# Designing a minibinder for an anti-sigma factor antagonist

The target is an anti-sigma factor antagonist from the cyanobacterial family Leptolyngbyaceae, and the sequence used here may be just one domain of it.

Target sequence: MVFLEESKSVLIQPQGLLDSQGGASLQQQISAIEHQRYPLWILDLSQVEFIDSAGLFALVSGLNTASRNQCRLVVCNLPPAVQIIFEITQLDQAFEIFESQADVAAAYQRTPMLLHSVRQAA

The starting binder, a helical protein of 88 residues: SDDDEDLEEEMREALKIFKEAKKELRELVEENEDEDDEKLYLKGLKIMRKFRKKMMKKASNEKARKFAIFLMLFLIDFLRELIKKRNQ

The two are predicted to dock like this:
């Protein structure tokens, strides 16, 4: 069996402002791929400059949408400002966070179970 | 009950710290008129990290901790608006 990571994942890379407009755009992109049976959704935040409460809601909404479709949503490449926002809102405890897209690829090639064990915080 | 007294006191402390945070963010933005928006935003978020730590240190009640996180969301929006308005 050939590993088909690239054919089994979708990359979403929001740019600029994750505010009410940027959040709505993100939700539209998620809606466009939601039923296409990609088991892994990769949200690369490297191009995000600002985020407010509306943008954070859109991120959480995307996580819930992935869960409802039995897909995994992961985030990567968090800029320093976004890292602080995740920390102060405790979203760093809700999301699977990777340093890079390569780290996401390594995790899914090696040990799918490690991703499951991260979610047993309760 | 003791739990109700702890919650009321802890929420009052969180609101006091919140007001201090708003003042400090306001001063940051006013005192750094020439700073790049992105750098100013990051400086403001580092200040908010300080105030979050201060709030959580005094919040033993779980509802008070959730209240503190809720106040952080308002501070995020407040900081964003301060930076936006200076560009008018």
């Amino acid at each position: 069996m050939v590993f088909l990571e690239e054919s089994k994942s979708v990359l979403i890379q929001p740019q600029g402002l994750l505010d009410s407009q940027g959040g709505a755009s993100l939700q539209q992109q998620i809606s466009a791929i939601e039923h296409q049976r990609y088991p892994l959704w990769i949200l690369d935040l490297s191009q995000v400059e600002f985020i407010d409460s509306a943008g954070l809601f859109a991120l959480v909404s995307g996580l819930n949408t992935a869960s409802r479709n039995q897909c995994r949503l992961v985030v990567c490449n968090l800029p320093p400002a976004v890292q602080i926002i995740f920390e102060i809102t405790q979203l760093d405890q809700a999301f699977e966070i990777f340093e890079s897209q390569a780290d996401v690829a390594a995790a899914y090639q090696r040990t799918p179970m490690l991703l499951h064990s991260v979610r047993q915080a309760a | 009950s003791d739990d109700d007294e702890d919650l009321e006191e802890e929420m009052r402390e969180a609101l006091k710290i919140f007001k201090e945070a708003k003042k400090e963010l306001r001063e940051l933005v006013e005192e750094n008129e020439d700073e790049d928006d992105e750098k100013l935003y990051l400086k403001g978020l580092k200040i908010m990290r300080k105030f979050r730590k201060k709030m959580m240190k005094k919040a033993s009640n779980e509802k008070a901790r959730k209240f503190a996180i809720f106040l952080m969301l308002f501070l995020i929006d407040f900081l964003r608006e301060l930076i936006k308005k200076r560009n008018q």

The site combines helical residues of the target, including S53, A81, I84, I85, E87 and I88, with loop residues such as E49, F50, D52 and Q90. The binder meets it with its second and third helices. All structures and binding outcomes here come from computational prediction, not from measurement. Each step makes one substitution in the best design so far and is compared with that design.

## Step 1: M to R at position 72

Problem: Could you tell me whether M to R at position 72 improves the binder's predicted affinity?

Solution: No, predicted affinity drops sharply. In the binder's third helix, M72 only grazes the target's I88. Arginine packs against I88 and forms hydrogen bonds to its backbone and to the target's Q90. However, the binder's I69 loses the target's T89, and its I76 loses the target's I85. Fitting in a charged group probably costs more than the new bonds repay. M72 stays.

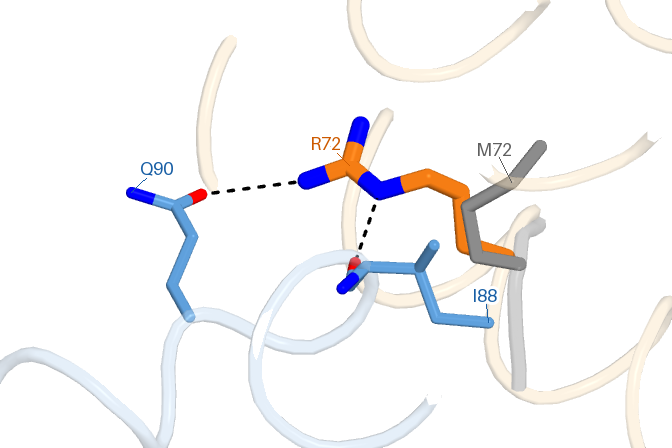
M to R at position 72 near the target's I88 and Q90, with the old side chain gray, the new one orange and target residues blue. Throughout, dashed lines are the polar contacts of just the one model drawn; only those that persist from model to model count as bonds in the text.

## Step 2: R to F at position 49

Problem: How would you characterise the predicted outcome of R to F at position 49?

Solution: Severely impaired binding is predicted. R49, in the binder's second helix, lies against the target's I84 and forms a salt bridge with its E87. Phenylalanine rests on the target's E87 and I88 but gives up both original interactions. A nonpolar ring cannot balance an acid's charge, which likely contributes to the loss. R49 stays.

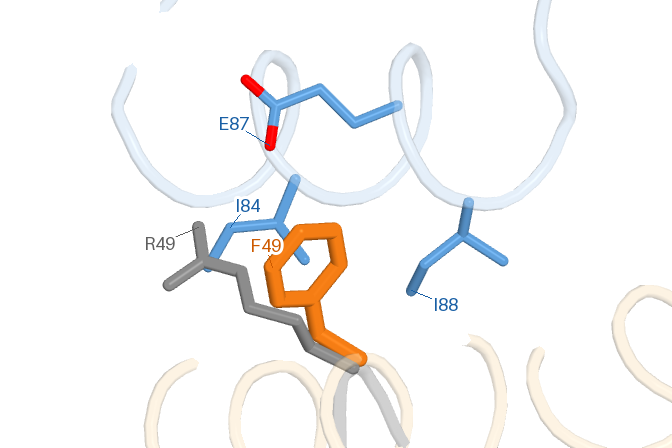
R to F at position 49, with the target's I84, E87 and I88.

## Step 3: L to H at position 73

Problem: What does L to H at position 73 do to predicted affinity?

Solution: It lowers it. The third-helix L73 lightly brushes the target's L56 and T89. Histidine presses against both, and the binder's R80 gains contact with the target's F50. The added contacts do not explain the decline, though a polar ring may be costly to bury beside a leucine. L73 stays.

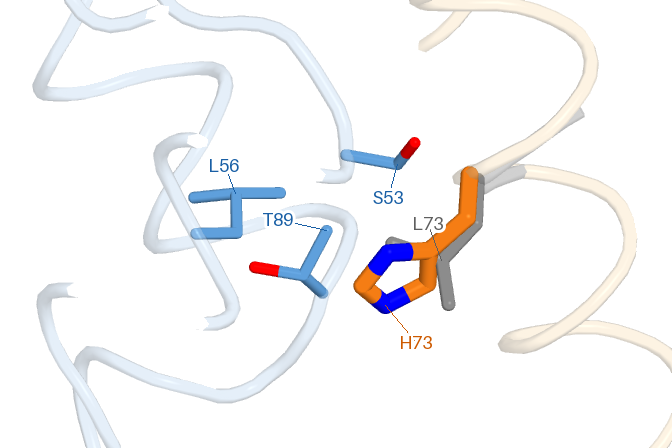
L to H at position 73, with the target's S53, L56 and T89.

## Step 4: E to Q at position 38

Problem: Suppose E to Q at position 38 were present. Would this be a poorer binder?

Solution: No, it is predicted to be a better one. E38, early in the second helix, hardly reaches the target's F50, whereas glutamine settles against both E49 and F50 of the target. Removing a negative charge near the acidic E49 plausibly relieves repulsion. Meanwhile, the binder's R80 trades its salt bridges with the target's D19 and D52 for packing on F50. Q38 is carried forward into the new best design so far.

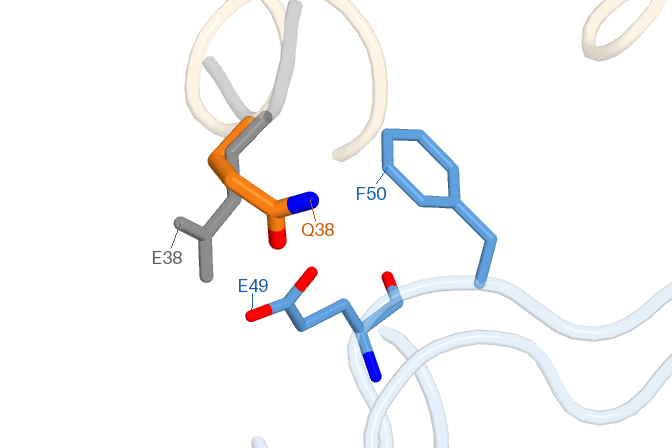
E to Q at position 38, with the target's E49 and F50.

## Step 5: R to S at position 49

Problem: Would you kindly tell me whether R to S at position 49 improves predicted affinity?

Solution: No, predicted affinity falls. Arginine here packs on the target's I84 and E87 and pairs with the latter's charge. The short serine makes only glancing contact with the target's I84 and I88. Like phenylalanine, it loses the salt bridge and the packing on I84, suggesting that both reach and positive charge matter. R49 stays.

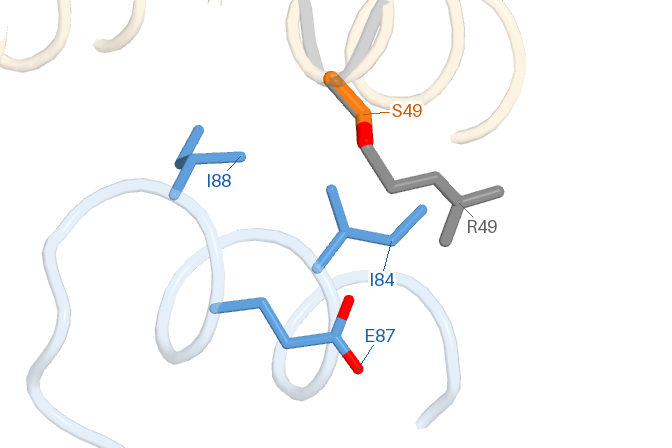
R to S at position 49, with the target's I84, E87 and I88.

## Step 6: M to F at position 48

Problem: What binding outcome would you expect from M to F at position 48?

Solution: Predicted binding is greatly impaired. Both side chains at this second-helix position lean on the target's I88. Elsewhere, the binder's R49 stops packing on the target's E87, and its R80 leaves the target's F50 and regains a salt bridge with D19. These shifts do not clearly explain so large a loss, but a rigid ring may fit poorly where a flexible chain can adapt. M48 stays.

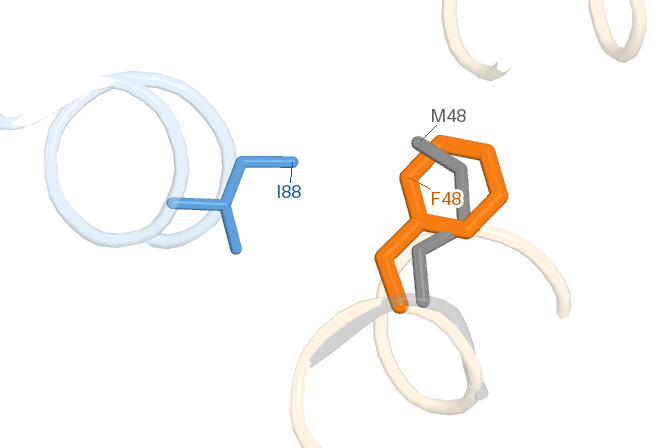
M to F at position 48, with the target's I88.

## Step 7: N to Q at position 61

Problem: Can you tell me what N to Q at position 61 does to affinity?

Solution: It leaves predicted affinity essentially unchanged. This position sits in a binder loop, and neither residue makes a lasting contact with the target. Lengthening an amide side chain by one carbon probably matters little here. N61 stays.

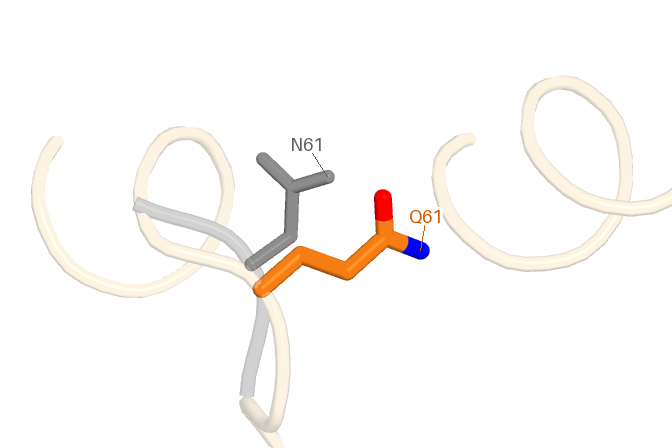
N to Q at position 61, with no target residue close enough to be drawn.

## Step 8: I to N at position 76

Problem: Suppose the binder carried I to N at position 76. Would it bind more poorly?

Solution: Yes, far more poorly, by prediction. From the third helix, I76 packs against the target's D52, I85 and I88. Asparagine keeps only I85 and adds a hydrogen bond to the backbone of the target's I51, while the binder's L73 gains contact with the target's T89. These gains apparently cannot replace a hydrophobic side chain nestled against two isoleucines. I76 stays.

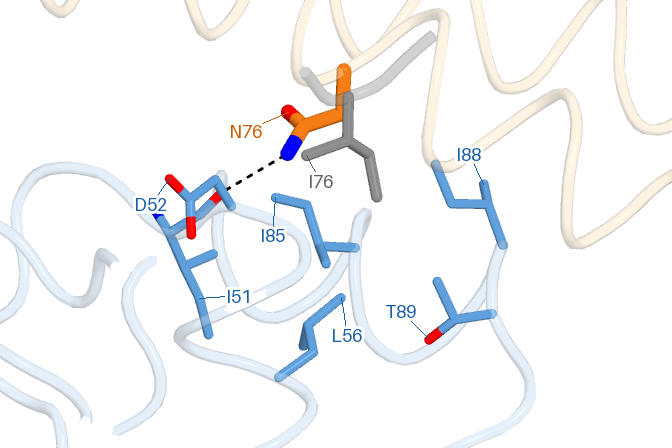
I to N at position 76, with the target's I51, D52, L56, I85, I88 and T89.

## Step 9: R to Y at position 52

Problem: Could you say whether R to Y at position 52 improves affinity for the target?

Solution: Yes, predicted affinity improves. In the second helix, R52 packs on the target's I88 and hydrogen bonds to its backbone. Tyrosine retains the packing and instead bonds to the target's Q90 and the backbone of its E87. It likely suits this spot because its ring can cover a hydrophobic side chain while its hydroxyl reaches polar partners. Y52 joins Q38 in the best design so far.

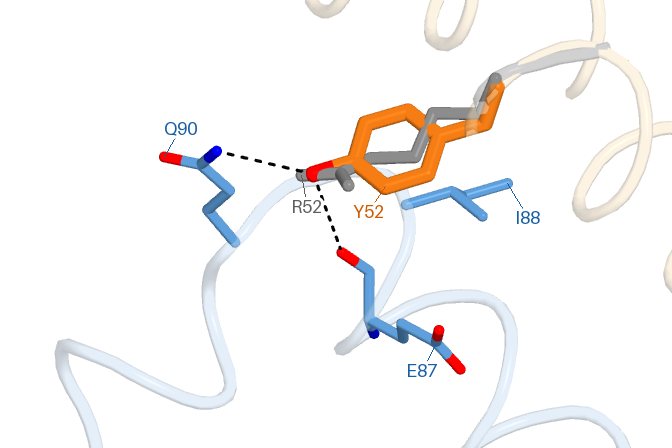
R to Y at position 52, with the target's E87, I88 and Q90.

## Step 10: D to E at position 37

Problem: How would you describe binding after D to E at position 37?

Solution: Predicted binding is about the same. The second-helix D37 skims the target's F50, and the longer glutamate rests against it. The binder's Y52 also gains packing on the target's E87. The charge is unchanged, and the extra contact seems to add little. D37 stays.

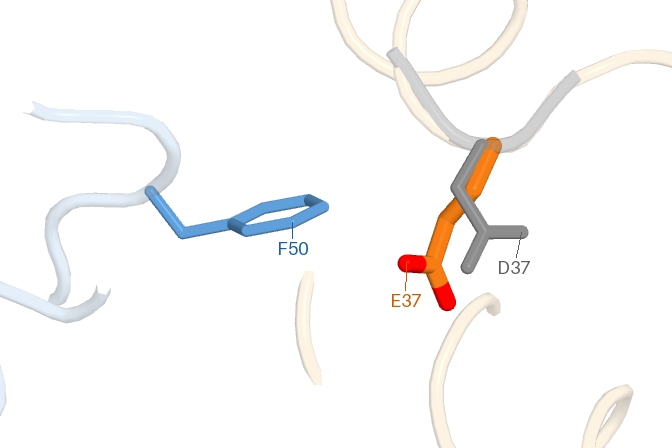
D to E at position 37, with the target's F50.

## Step 11: R to E at position 26

Problem: What does R to E at position 26 do to affinity for the target?

Solution: Predicted affinity holds steady. Position 26 lies in the binder's first helix, where neither side chain consistently touches the target. That is probably why even a charge reversal is tolerated. R26 stays.

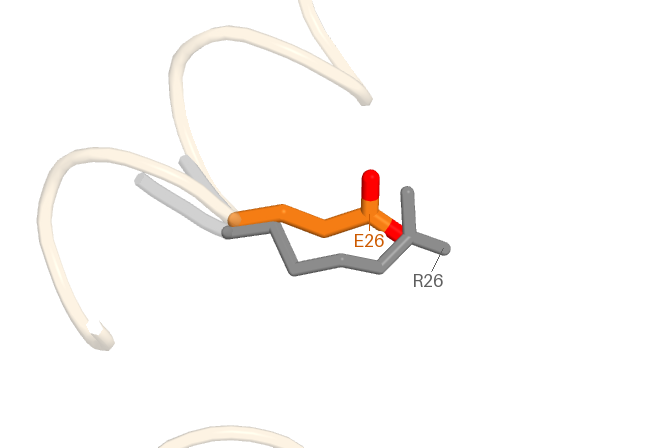
R to E at position 26, with no target residue near enough to be shown.

## Step 12: Q to V at position 38

Problem: If Q to V at position 38 were present, would the binder become poorer?

Solution: No, it is predicted to be about as good as before. Glutamine touches the target's E49 and F50, while the smaller valine touches only F50. Neither the amide nor the contact with E49 appears essential. Q38 stays.

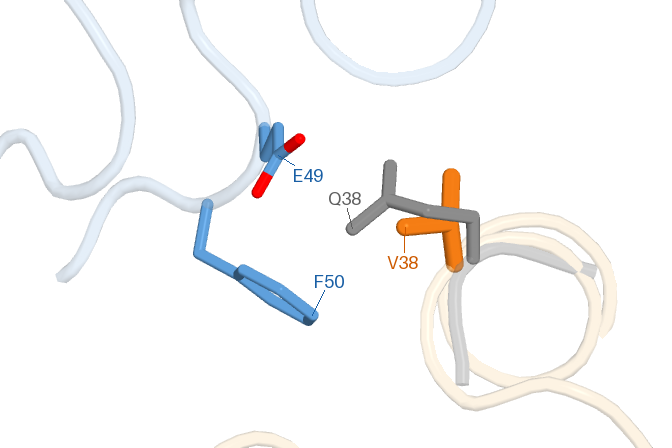
Q to V at position 38, with the target's E49 and F50.

## Step 13: Q to Y at position 38

Problem: Would you tell me whether Q to Y at position 38 improves affinity?

Solution: No, predicted affinity is steady. Tyrosine keeps glutamine's contacts with the target's E49 and F50 and extends to its A81. The binder's Y52 also picks up packing on the target's E87. Covering more surface here brings no evident benefit, so Q38 stays.

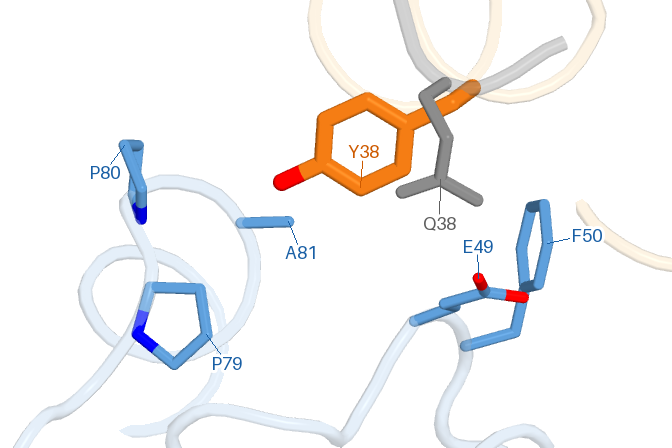
Q to Y at position 38, with the target's E49, F50, P79, P80 and A81.

## Step 14: Q to W at position 38

Problem: How would you characterise the outcome of Q to W at position 38?

Solution: Predicted binding is roughly unchanged. Tryptophan keeps the target's E49 but loses its F50. The binder's Y41 shifts onto that E49, giving up the target's A81 and a hydrogen bond to its I51 backbone. The binder's L45 and Y52 gain the target's F50 and E87, respectively.

Four very different uncharged residues now perform alike here, which suggests that the earlier gain came mainly from removing glutamate's charge. Q38 stays.

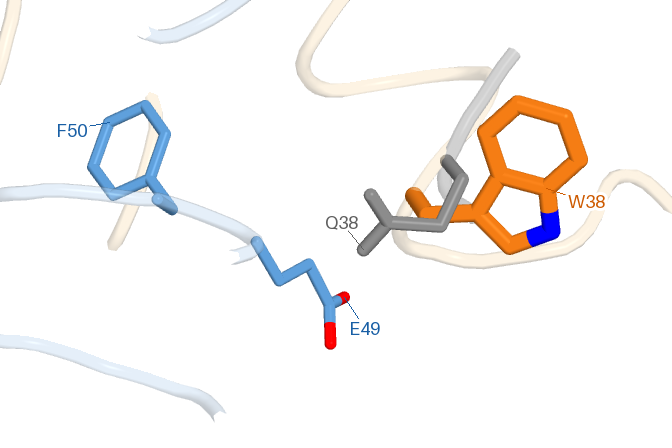
Q to W at position 38, with the target's E49 and F50.

## Step 15: Y to R at position 41

Problem: What does Y to R at position 41 do to predicted affinity?

Solution: It leaves it much the same. The second-helix Y41 packs on the target's F50 and A81 and hydrogen bonds to its I51 backbone. Arginine keeps only F50 but adds a salt bridge with the target's E49. The binder's L45, I76 and L79 also gain contact with F50, while its Q38 loses it. Gains and losses seem to cancel, and Y41 stays.

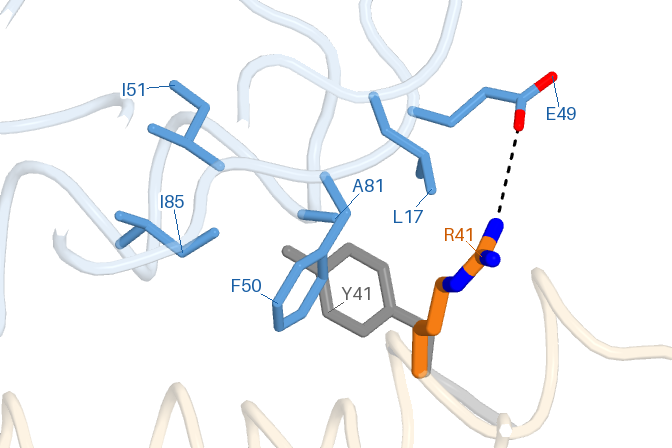
Y to R at position 41, with the target's L17, E49, F50, I51, A81 and I85.

## Step 16: M to Q at position 48

Problem: Suppose M to Q at position 48 were made. Would binding be poorer?

Solution: No, it is expected to be about as good. Glutamine lies against the target's I88 just as methionine does. Since this polar but similarly slender residue is tolerated and phenylalanine is not, shape probably matters more here than hydrophobicity. M48 stays.

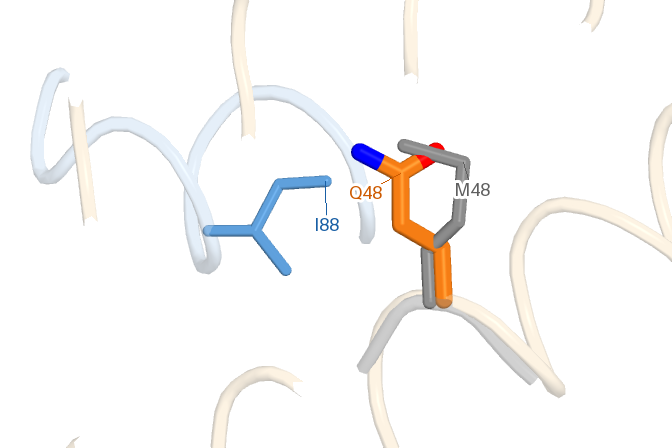
M to Q at position 48, with the target's I88.

## The resulting design

The best design overall carries E to Q at position 38 and R to Y at position 52. It is predicted to bind better than the starting design, and its interface is modelled with confidence.

Final sequence: SDDDEDLEEEMREALKIFKEAKKELRELVEENEDEDDQKLYLKGLKIMRKFYKKMMKKASNEKARKFAIFLMLFLIDFLRELIKKRNQ

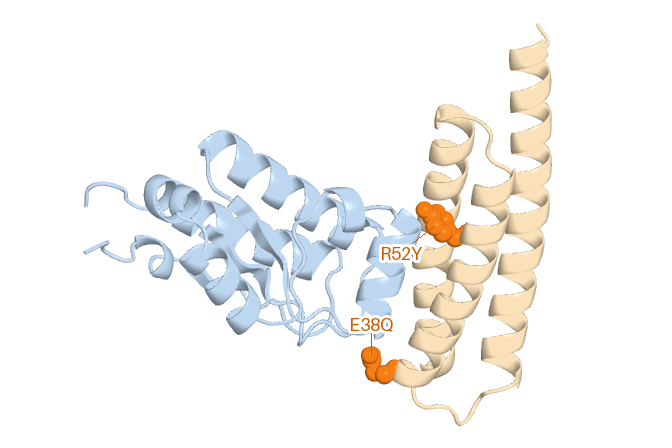
The whole final complex, with the target pale blue, the binder pale orange and the side chains that differ from the start as orange spheres.

## What this target wants from a binder

The predictions favor covering the target's hydrophobic patch around I84, I85 and I88 with side chains of the right shape. On the binder, that means a hydrophobic residue such as isoleucine at 76, a slender methionine or glutamine at 48, and methionine at 72 and leucine at 73. The binder's L42, L45 and I69 also pack against the target, and its D77 hydrogen bonds to the target's S53, but these positions are untested.

Around that patch, the predictions favor arginine at binder position 49 to pair with the target's E87, and tyrosine at 52 to cover the target's I88 while bonding to nearby polar groups. Beside the target's E49 and F50, binder position 38 accepts uncharged residues of many sizes, and 41 accepts tyrosine or arginine.

The predictions disfavor glutamate at binder position 38, a bulky ring at 48, loss of arginine at 49, and the polar or charged replacements tried at 72, 73 and 76, even when these add contacts or hydrogen bonds.